Q: What surface of the target, an SseB family protein from Streptomycetaceae, does this nanobody cover?

A: A patch of strands with exposed aromatic and other nonpolar side chains, bordered by loops, one of them rich in acidic residues.

Q: The target sequence is: MLRIRTTGRSWEEIRAVTHPRAGHCGRFETAKARKDRIKMTAGRREPELTNSMRAAAKQRPGQWLYSIDPGFDPEGEVPAHGVVGAWQIDQTGNVVRFMHNPNYKPSPMALGLTPPVNDLENKLQLTATGYCSEQVFLDELLRAEILVYSTPERQRPFVISGENDRGVLEGCTSPDYLPQDWPGAVPMPVRVLAKIPGGVDLRINPGSRVTVTIPFEDLYQAIAASPETSDEGWK

The starting nanobody is: QVQLVESGGGLVQAGGSLRLSCAASGFTFRPLGVYWYRQAPGKEREWVAAILVILGEPEYADSVKGRFTISRDNAKNTVYLQMNSLKPEDTAVYYCYVDNRRGYWGQGTQVTVSA

Predicted starting complex, target first:
């Protein structure tokens, strides 16, 4: 299960774990990972009450004025989880209190995440915030090319030491996520990387607010279940 | 076009009951809030009851709490107000209001409670 990491001090590995595919990936990780490591900052405070909202309240005595998540079209239909809460308005048009929506699910925009520049980044953010399934993310990842840590001299992937005798291969969804201390990166199809022998994890967008670590074993299973949407594969 | 049509009003003796209905048409019924309001002659319109997506249970004005029940049937696109133990003070035009980003008012239905 993917999660947003909101602090740099306490890194906790989040594995992409649950596949909706029959009986495979769903059991890898859920038994071990805690889903509660995502930190929601400032959500405990009522949204700022603007002068425009006070004016709207004067026109709606005895009603409730909604506060809608900025990731939703204010003129379109909004699902229940896109409502931050509502301001209660008394019979004279004065705002009395804010009532939080306990089922509110902040969008990537409400969390202040950088707008994605490609489909993989978009799916990563939506999955990390619970807006789309891990399977949707994995399907996009298997179609994707990522920028993998490398050096100018070698121009090839590197596996570094990780935890529990596992290797780590680090990659980024776009140049905007390249760590400043990387000497270089090479574009690599994820399907090609997934042929690396076992004991390696793929870490995507290391050091960023939304990062994910996926065991290559999970990628092997996803490839086996959906072998042909890609061209060539590795030969 | 969105339309709200109230029905079920009428004349009733104090202590009696009425059930108001508000049928919605012209959109997929996924409201963020459904409300009943009332307006007595010479008075401002006042809130009576509400169901909001953000609430765990319906909310009521103190004057009707325990006597009135708001409910909705999404399959029928209908909002209800069950009014029990009616008092002459409950005499008013009752309005359905549905908030689906834009607010929509019904035309109202008269409830008259005789002493």
């Amino acid at each position: 299960m993917l999660r947003i990491r909101t602090t740099g001090r306490s890194w906790e590995e989040i594995r992409a774990v649950t596949h909706p595919r029959a009986g495979h990936c769903g059991r890898f990780e859920t038994a071990k990972a805690r889903k509660d490591r995502i930190k929601m900052t400032a959500g405990r405070r009522e949204p700022e009450l603007t002068n425009s909202m006070r004016a709207a309240a004067k026109q709606r005595p005895g009603q409730w004025l909604y506060s809608i998540d900025p990731g939703f079209d204010p003129e379109g239909e909004v699902p229940a989880h896109g409502v931050v809460g509502a301001w209660q308005i008394d019979q004279t048009g004065n705002v009395v209190r804010f009532m939080h929506n306990p089922n509110y699910k902040p969008s990537p925009m409400a969390l202040g995440l950088t707008p994605p520049v490609n489909d993989l980044e978009n799916k990563l953010q939506l999955t990390a915030t619970g807006y789309c399934s891990e399977q949707v993310f994995l399907d996009e990842l298997l179609r994707a090319e990522i920028l993998v840590y490398s050096t100018p001299e070698r121009q090839r992937p590197f596996v570094i030491s990780g935890e529990n005798d596992r290797g780590v291969l680090e990659g980024c969804t776009s140049p905007d996520y390249l760590p400043q201390d990387w000497p270089g990166a090479v574009p690599m199809p994820v399907r090609v990387l997934a042929k690396i022998p076992g004991g390696v994890d793929l870490r995507i967008n290391p050091g960023s607010r939304v990062t994910v670590t996926i065991p290559f074993e999970d990628l092997y299973q996803a490839i086996a279940a959906s072998p042909e949407t890609s061209d060539e594969g590795w030969k | 076009q969105v339309q709200l049509v109230e029905s079920g009003g009428g004349l009733v003796q104090a202590g009696g009951s009425l059930r108001l209905s508000c049928a919605a048409s012209g959109f997929t019924f996924r409201p963020l809030g459904v409300y009943w309001y009332r307006q007595a002659p010479g008075k401002e319109r006042e809130w009576v009851a509400a169901i909001l997506v953000i609430l765990g249970e319906p909310e009521y004005a103190d004057s009707v709490k325990g006597r009135f029940t708001i409910s909705r049937d999404n399959a029928k696109n209908t909002v209800y107000l069950q009014m029990n133990s009616l008092k002459p003070e409950d005499t008013a035009v009752y309005y359905c209001y549905v908030d689906n980003r834009r607010g929509y008012w019904g035309q109202g239905t008269q409830v008259t409670v005789s002493a």

How should I read the comparisons?

A: Numbering runs sequentially along each chain, without an antibody scheme. Each step mutates the template, meaning the best nanobody so far, and is compared with it. All structures and binding effects are computed, not measured, and may be mistaken.

Q: The first step is D99->V in CDR3. The aspartate forms a salt bridge with the target's R60 and lies against Y66. What happens?

A: The variant ranks far lower, with no reliable binding pose. Valine cannot pair with arginine, so the lost charge is a likely cause.

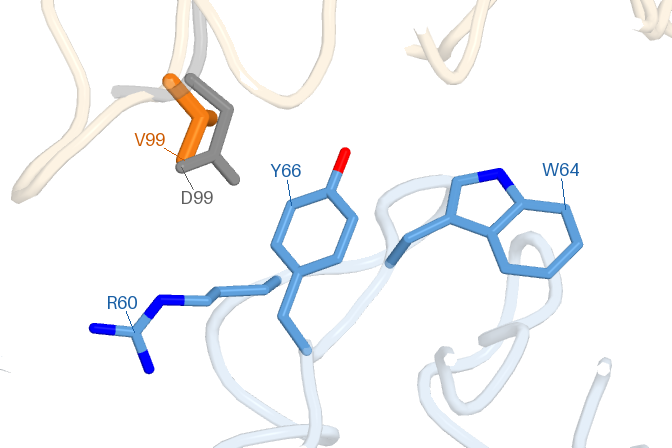
D99->V with R60, W64 and Y66, showing the old side chain in gray, the new in orange and target residues in blue. These views use one predicted model apiece and draw its polar contacts as dashes; only those that persist from model to model count as bonds in the text.

Q: Y35 in CDR1 rests on the target's W64. What about Y35->W?

A: It underperforms badly in silico, and its placement becomes uncertain. The larger indole may not fit beside the target's own tryptophan.

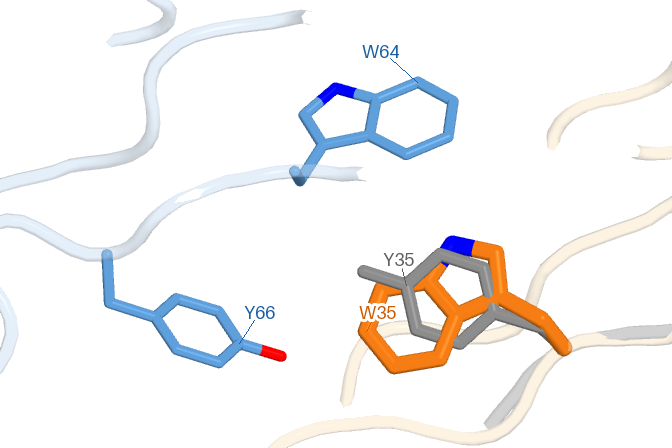
Y35->W laid onto the template's pose, with target W64 and Y66.

Q: And Y35->S, replacing that same ring against W64?

A: This ranks higher and becomes the template. Serine makes no consistent contact, and framework residues Y37 and W47 lose some packing, but the binder's N100 gains a hydrogen bond to target E77. The smaller side chain may let the loops settle differently.

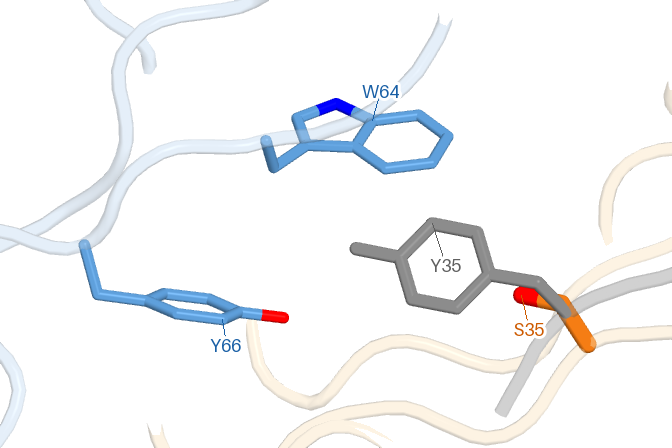
Y35->S beside target W64 and Y66.

Q: L52 in CDR2 also leans on target W64. How does L52->I fare?

A: It is predicted to bind more weakly. Isoleucine reaches both W64 and Y66, yet the binder's T28 and F29 lose contacts with the target's E77–P79 loop. Branching near the backbone may tilt the nanobody away from that loop.

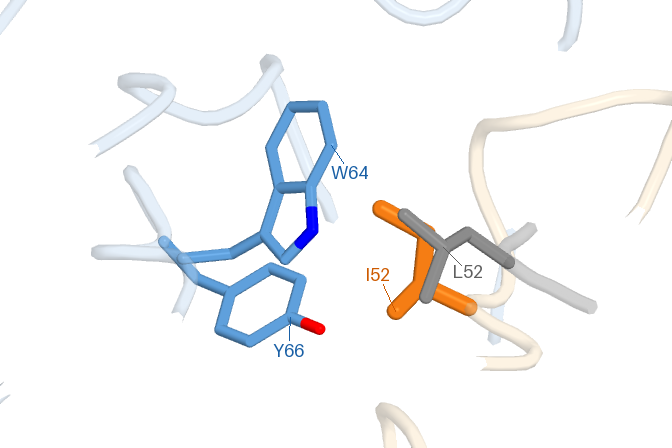
L52->I with target W64 and Y66.

Q: What does F27->E do? This CDR1 phenylalanine only grazes target E77.

A: The design ranks much lower and has no dependable pose. A new negative charge may repel E77, or the ring may be needed to support CDR1's shape.

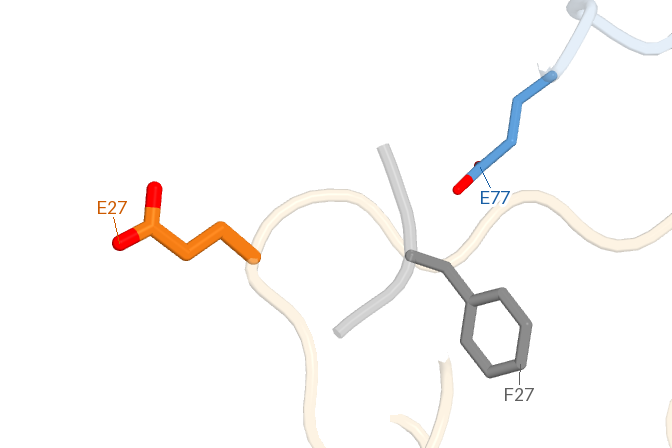
F27->E overlaid on the template's pose, near target E77.

Q: L32 in CDR1 sits against target Y66 and V83. What comes of L32->A?

A: Predicted binding is far weaker, with no clear docking position. Alanine is probably too short to cover this hydrophobic spot.

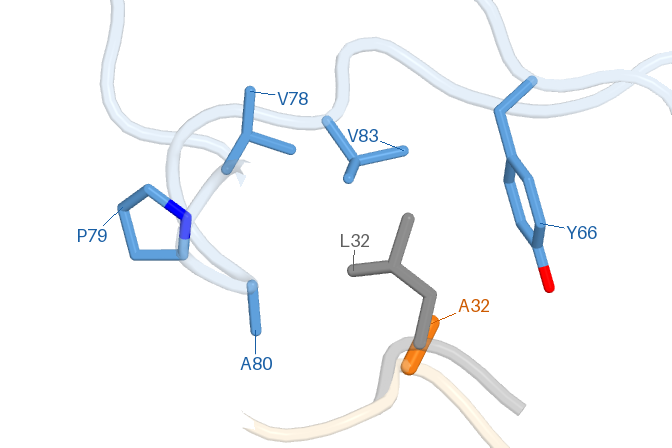
L32->A laid onto the template's pose, with target Y66, V78, P79, A80 and V83.

Q: I54 in CDR2 touches target W64, A86, M99 and N101. What about I54->L?

A: It strongly underperforms the template in silico, and the pose is unresolved. The two residues are isomers, so shape probably matters here beyond hydrophobicity.

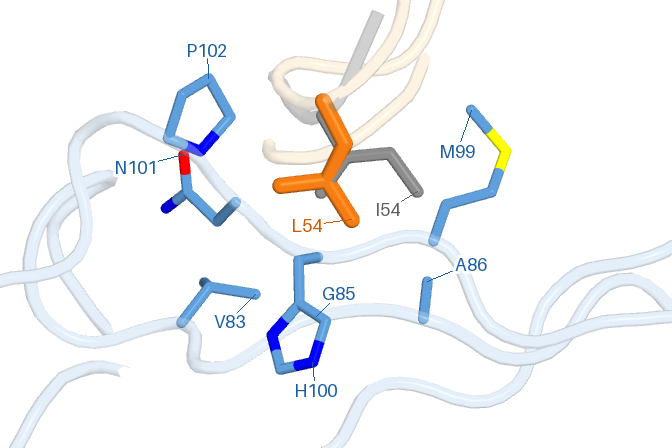
I54->L among target V83, A86, M99 and N101.

Q: T28 in CDR1 lies against target E77 and hydrogen-bonds to it through the backbone. How does T28->H compare?

A: It ranks lower. Histidine keeps no stable contact with the target. Its ring may disturb the local geometry that brings the backbone up to E77.

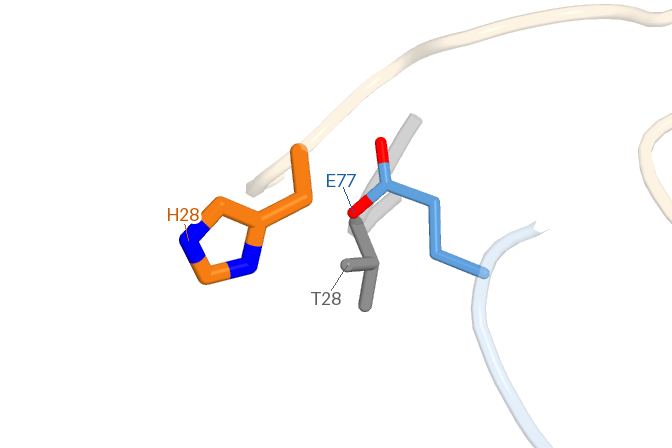
T28->H next to target E77.

Q: Now T28->R + F29->A + L52->E. T28 and F29 both make backbone hydrogen bonds to target E77, F29 also covers V78 and P79, and L52 meets W64. What is the result?

A: The combination is predicted to bind much more weakly, without a credible pose. Removing the ring or putting a charge against W64 could each be costly, but the mutations' effects cannot be separated.

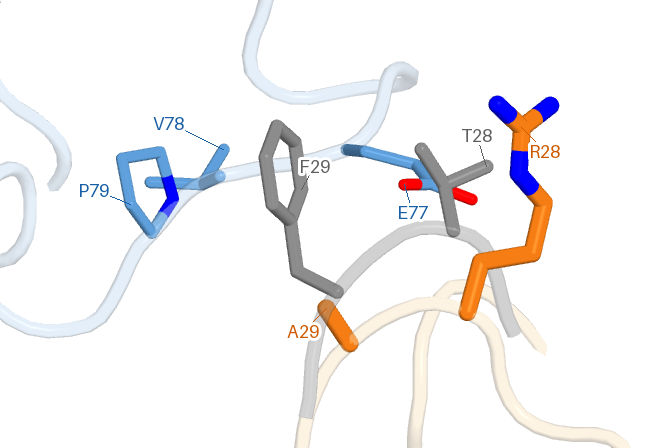
T28->R + F29->A with target E77, V78 and P79.

Q: N100 in CDR3 touches target E77 and hydrogen-bonds to it. What follows from N100->A?

A: The ranking falls sharply, and the model cannot place the nanobody with confidence. Alanine has no side-chain donor for the glutamate, which suggests that this bond helps hold the acidic loop.

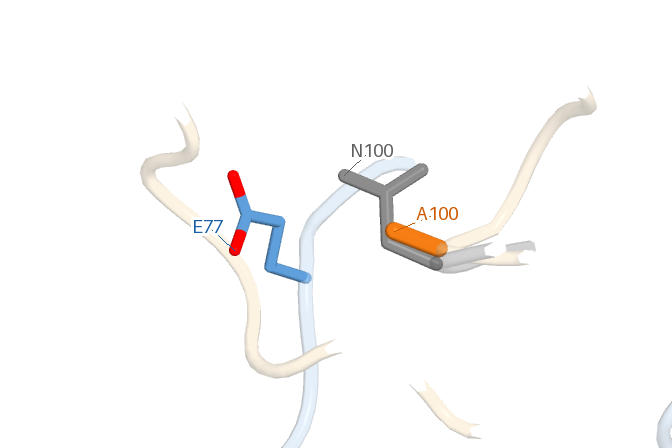
N100->A overlaid on the template's pose, beside target E77.

Q: V53 in CDR2 contacts target A80. What about V53->I?

A: It ranks about level, so the template stays. Isoleucine finds no lasting contact, and the pose moves. The binder's G33 gains a backbone hydrogen bond to target Y66, while its Y97 loses a bond to R60, among other exchanges that may cancel out.

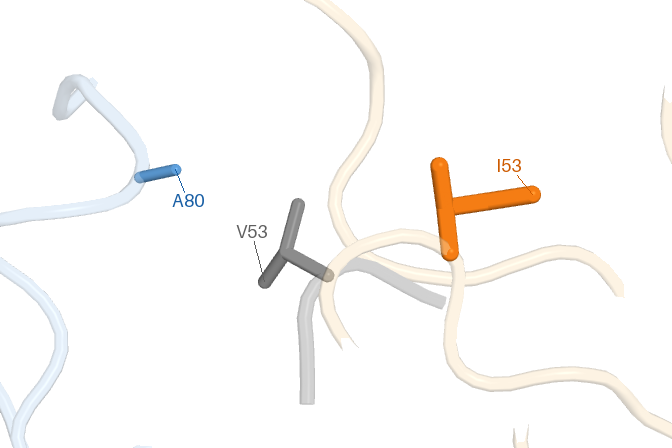
V53->I near target A80.

Q: F29 lies along target E77, V78 and P79, with its backbone bonded to E77. What does F29->D do alone?

A: It underperforms by a wide margin in silico, leaving no trustworthy pose. Aspartate gives up the ring's nonpolar surface and brings a like charge near E77, and both probably hurt.

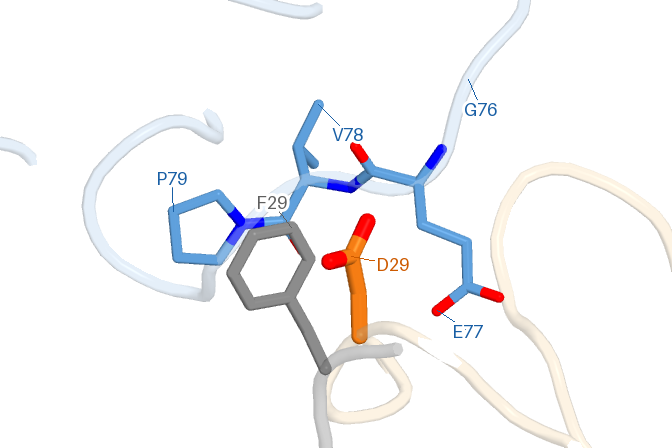
F29->D laid onto the template's pose, with target G76, E77, V78 and P79.

Q: Y97 in CDR3 hydrogen-bonds to target R60 and Q63 and rests against Q63. How does Y97->F fare?

A: Much weaker binding is predicted, and the pose is in doubt. Only the hydroxyl is removed, which points to its hydrogen bonds as important in this template.

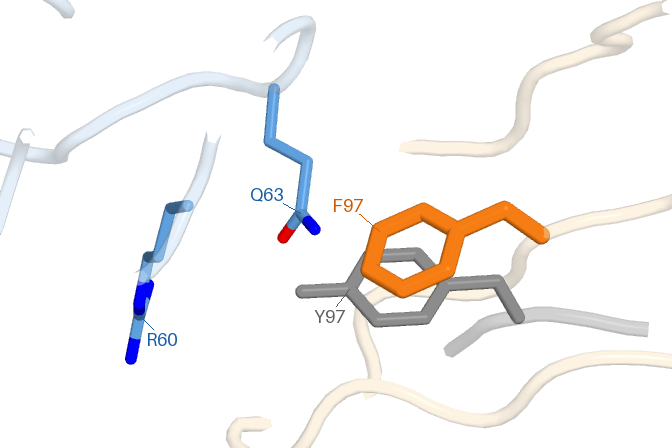
Y97->F with target R60 and Q63.

Q: E57 in CDR2 has no regular contact with the target. What happens with E57->I?

A: It outperforms the template in silico and replaces it. Isoleucine just brushes target W64 and M99, and the pose shifts. The binder's G33 gains a backbone bond to Y66, and its Y37 switches its hydrogen bond from G62 to Q63, while V53 and I54 lose some packing. Removing a charge beside a nonpolar patch may matter more than the light new contact.

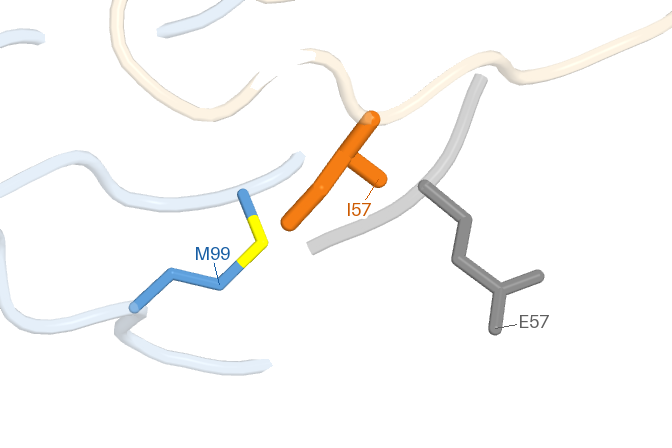
E57->I near target M99, with the old binder laid onto the new pose.

Q: Next is G33->S + S35->Y + L52->M. G33 has a backbone hydrogen bond to target Y66, S35 skims G62 and Q63, and L52 now touches W64 and Y66. How do they do together?

A: They rank higher, and all are carried forward. S33 nestles against W64 and Y66, and M52 spans both rings and reaches target M99. Y35 lies on Q63 and W64 and hydrogen-bonds to the W64 backbone. Elsewhere, the binder's L32 gains a backbone bond to Y66 but leaves V83, N100 bonds to E77 again, and D99 loses Y66.

Fuller coverage of the target's rings may explain the gain, though no single mutation can be credited. Since replacing Y35 helps in an earlier template, its value probably depends on its neighbors and the pose.

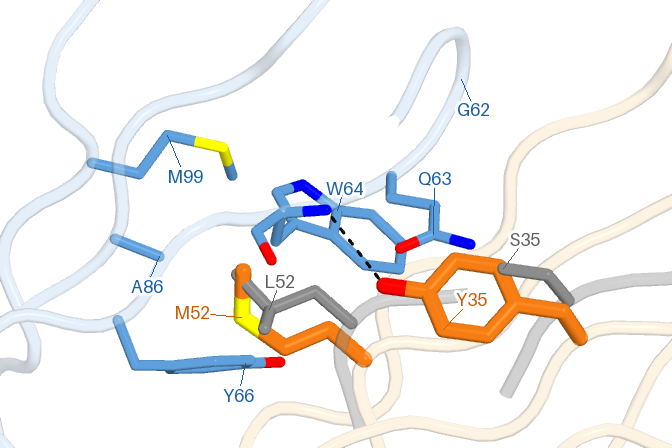
S35->Y + L52->M with target Q63, W64, Y66 and M99.

Q: L32 now meets target Y66 through both packing and a backbone hydrogen bond. What about L32->F?

A: It ranks far lower. Phenylalanine keeps those contacts and adds I68 and V83, but the binder's F27 leaves E77, and Y37 and W47 lose hydrogen bonds to Q63 and G62. The ring may lever other parts of the interface apart. Given the alanine result, the site seems to suit leucine's intermediate size.

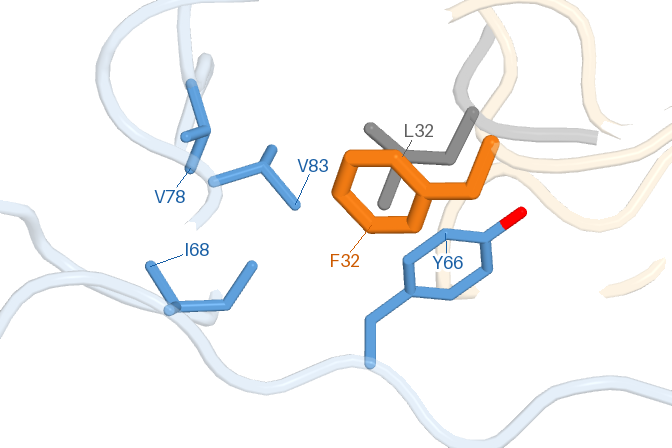
L32->F with target Y66, I68, V78 and V83.

Q: Which design comes out best overall?

A: The one carrying G33->S + L52->M + E57->I, with position 35 back at tyrosine. It ranks far higher than the start, and its predicted interface is moderately confident.

Its sequence is: QVQLVESGGGLVQAGGSLRLSCAASGFTFRPLSVYWYRQAPGKEREWVAAIMVILGIPEYADSVKGRFTISRDNAKNTVYLQMNSLKPEDTAVYYCYVDNRRGYWGQGTQVTVSA

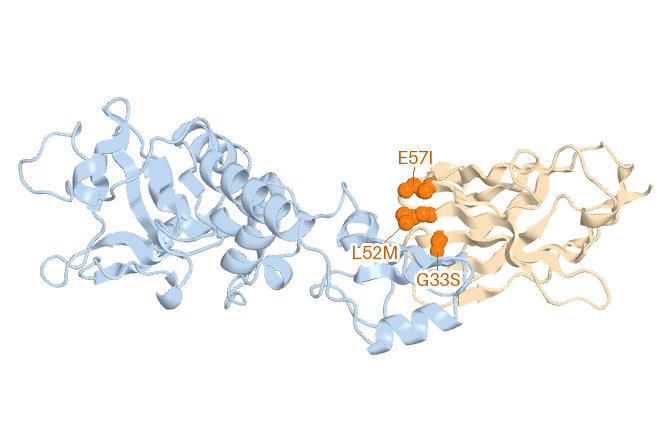
The final complex, with the target pale blue, the binder pale orange and side chains that differ from the start as orange spheres.

Q: What does this target want from a binder?

A: The predictions favor close coverage of the target's W64 and Y66, here by leucine at binder position 32 and the combination of S33, Y35 and M52. Along the adjoining nonpolar surface, they prefer isoleucine to leucine at 54 and to glutamate at 57.

The target's acidic loop is held by the binder's F27, T28 and F29, with N100 as a hydrogen-bond donor to E77. The binder's R101, which no step changes, bonds to the backbone of D73, P74 and G76. On the other side, framework Y37 and W47 bond to target Q63 and G62. The binder's D99 and Y97 are also worth keeping, since replacing either is costly in earlier templates, although neither is a steady contact in the final pose.

The predictions argue against acidic residues at 27 or 29, alanine or phenylalanine at 32, tryptophan at 35, histidine at 28 and isoleucine at 52. They favor side chains that fit while preserving contact with both the strands and the loop, since extra packing in one place can cost more elsewhere.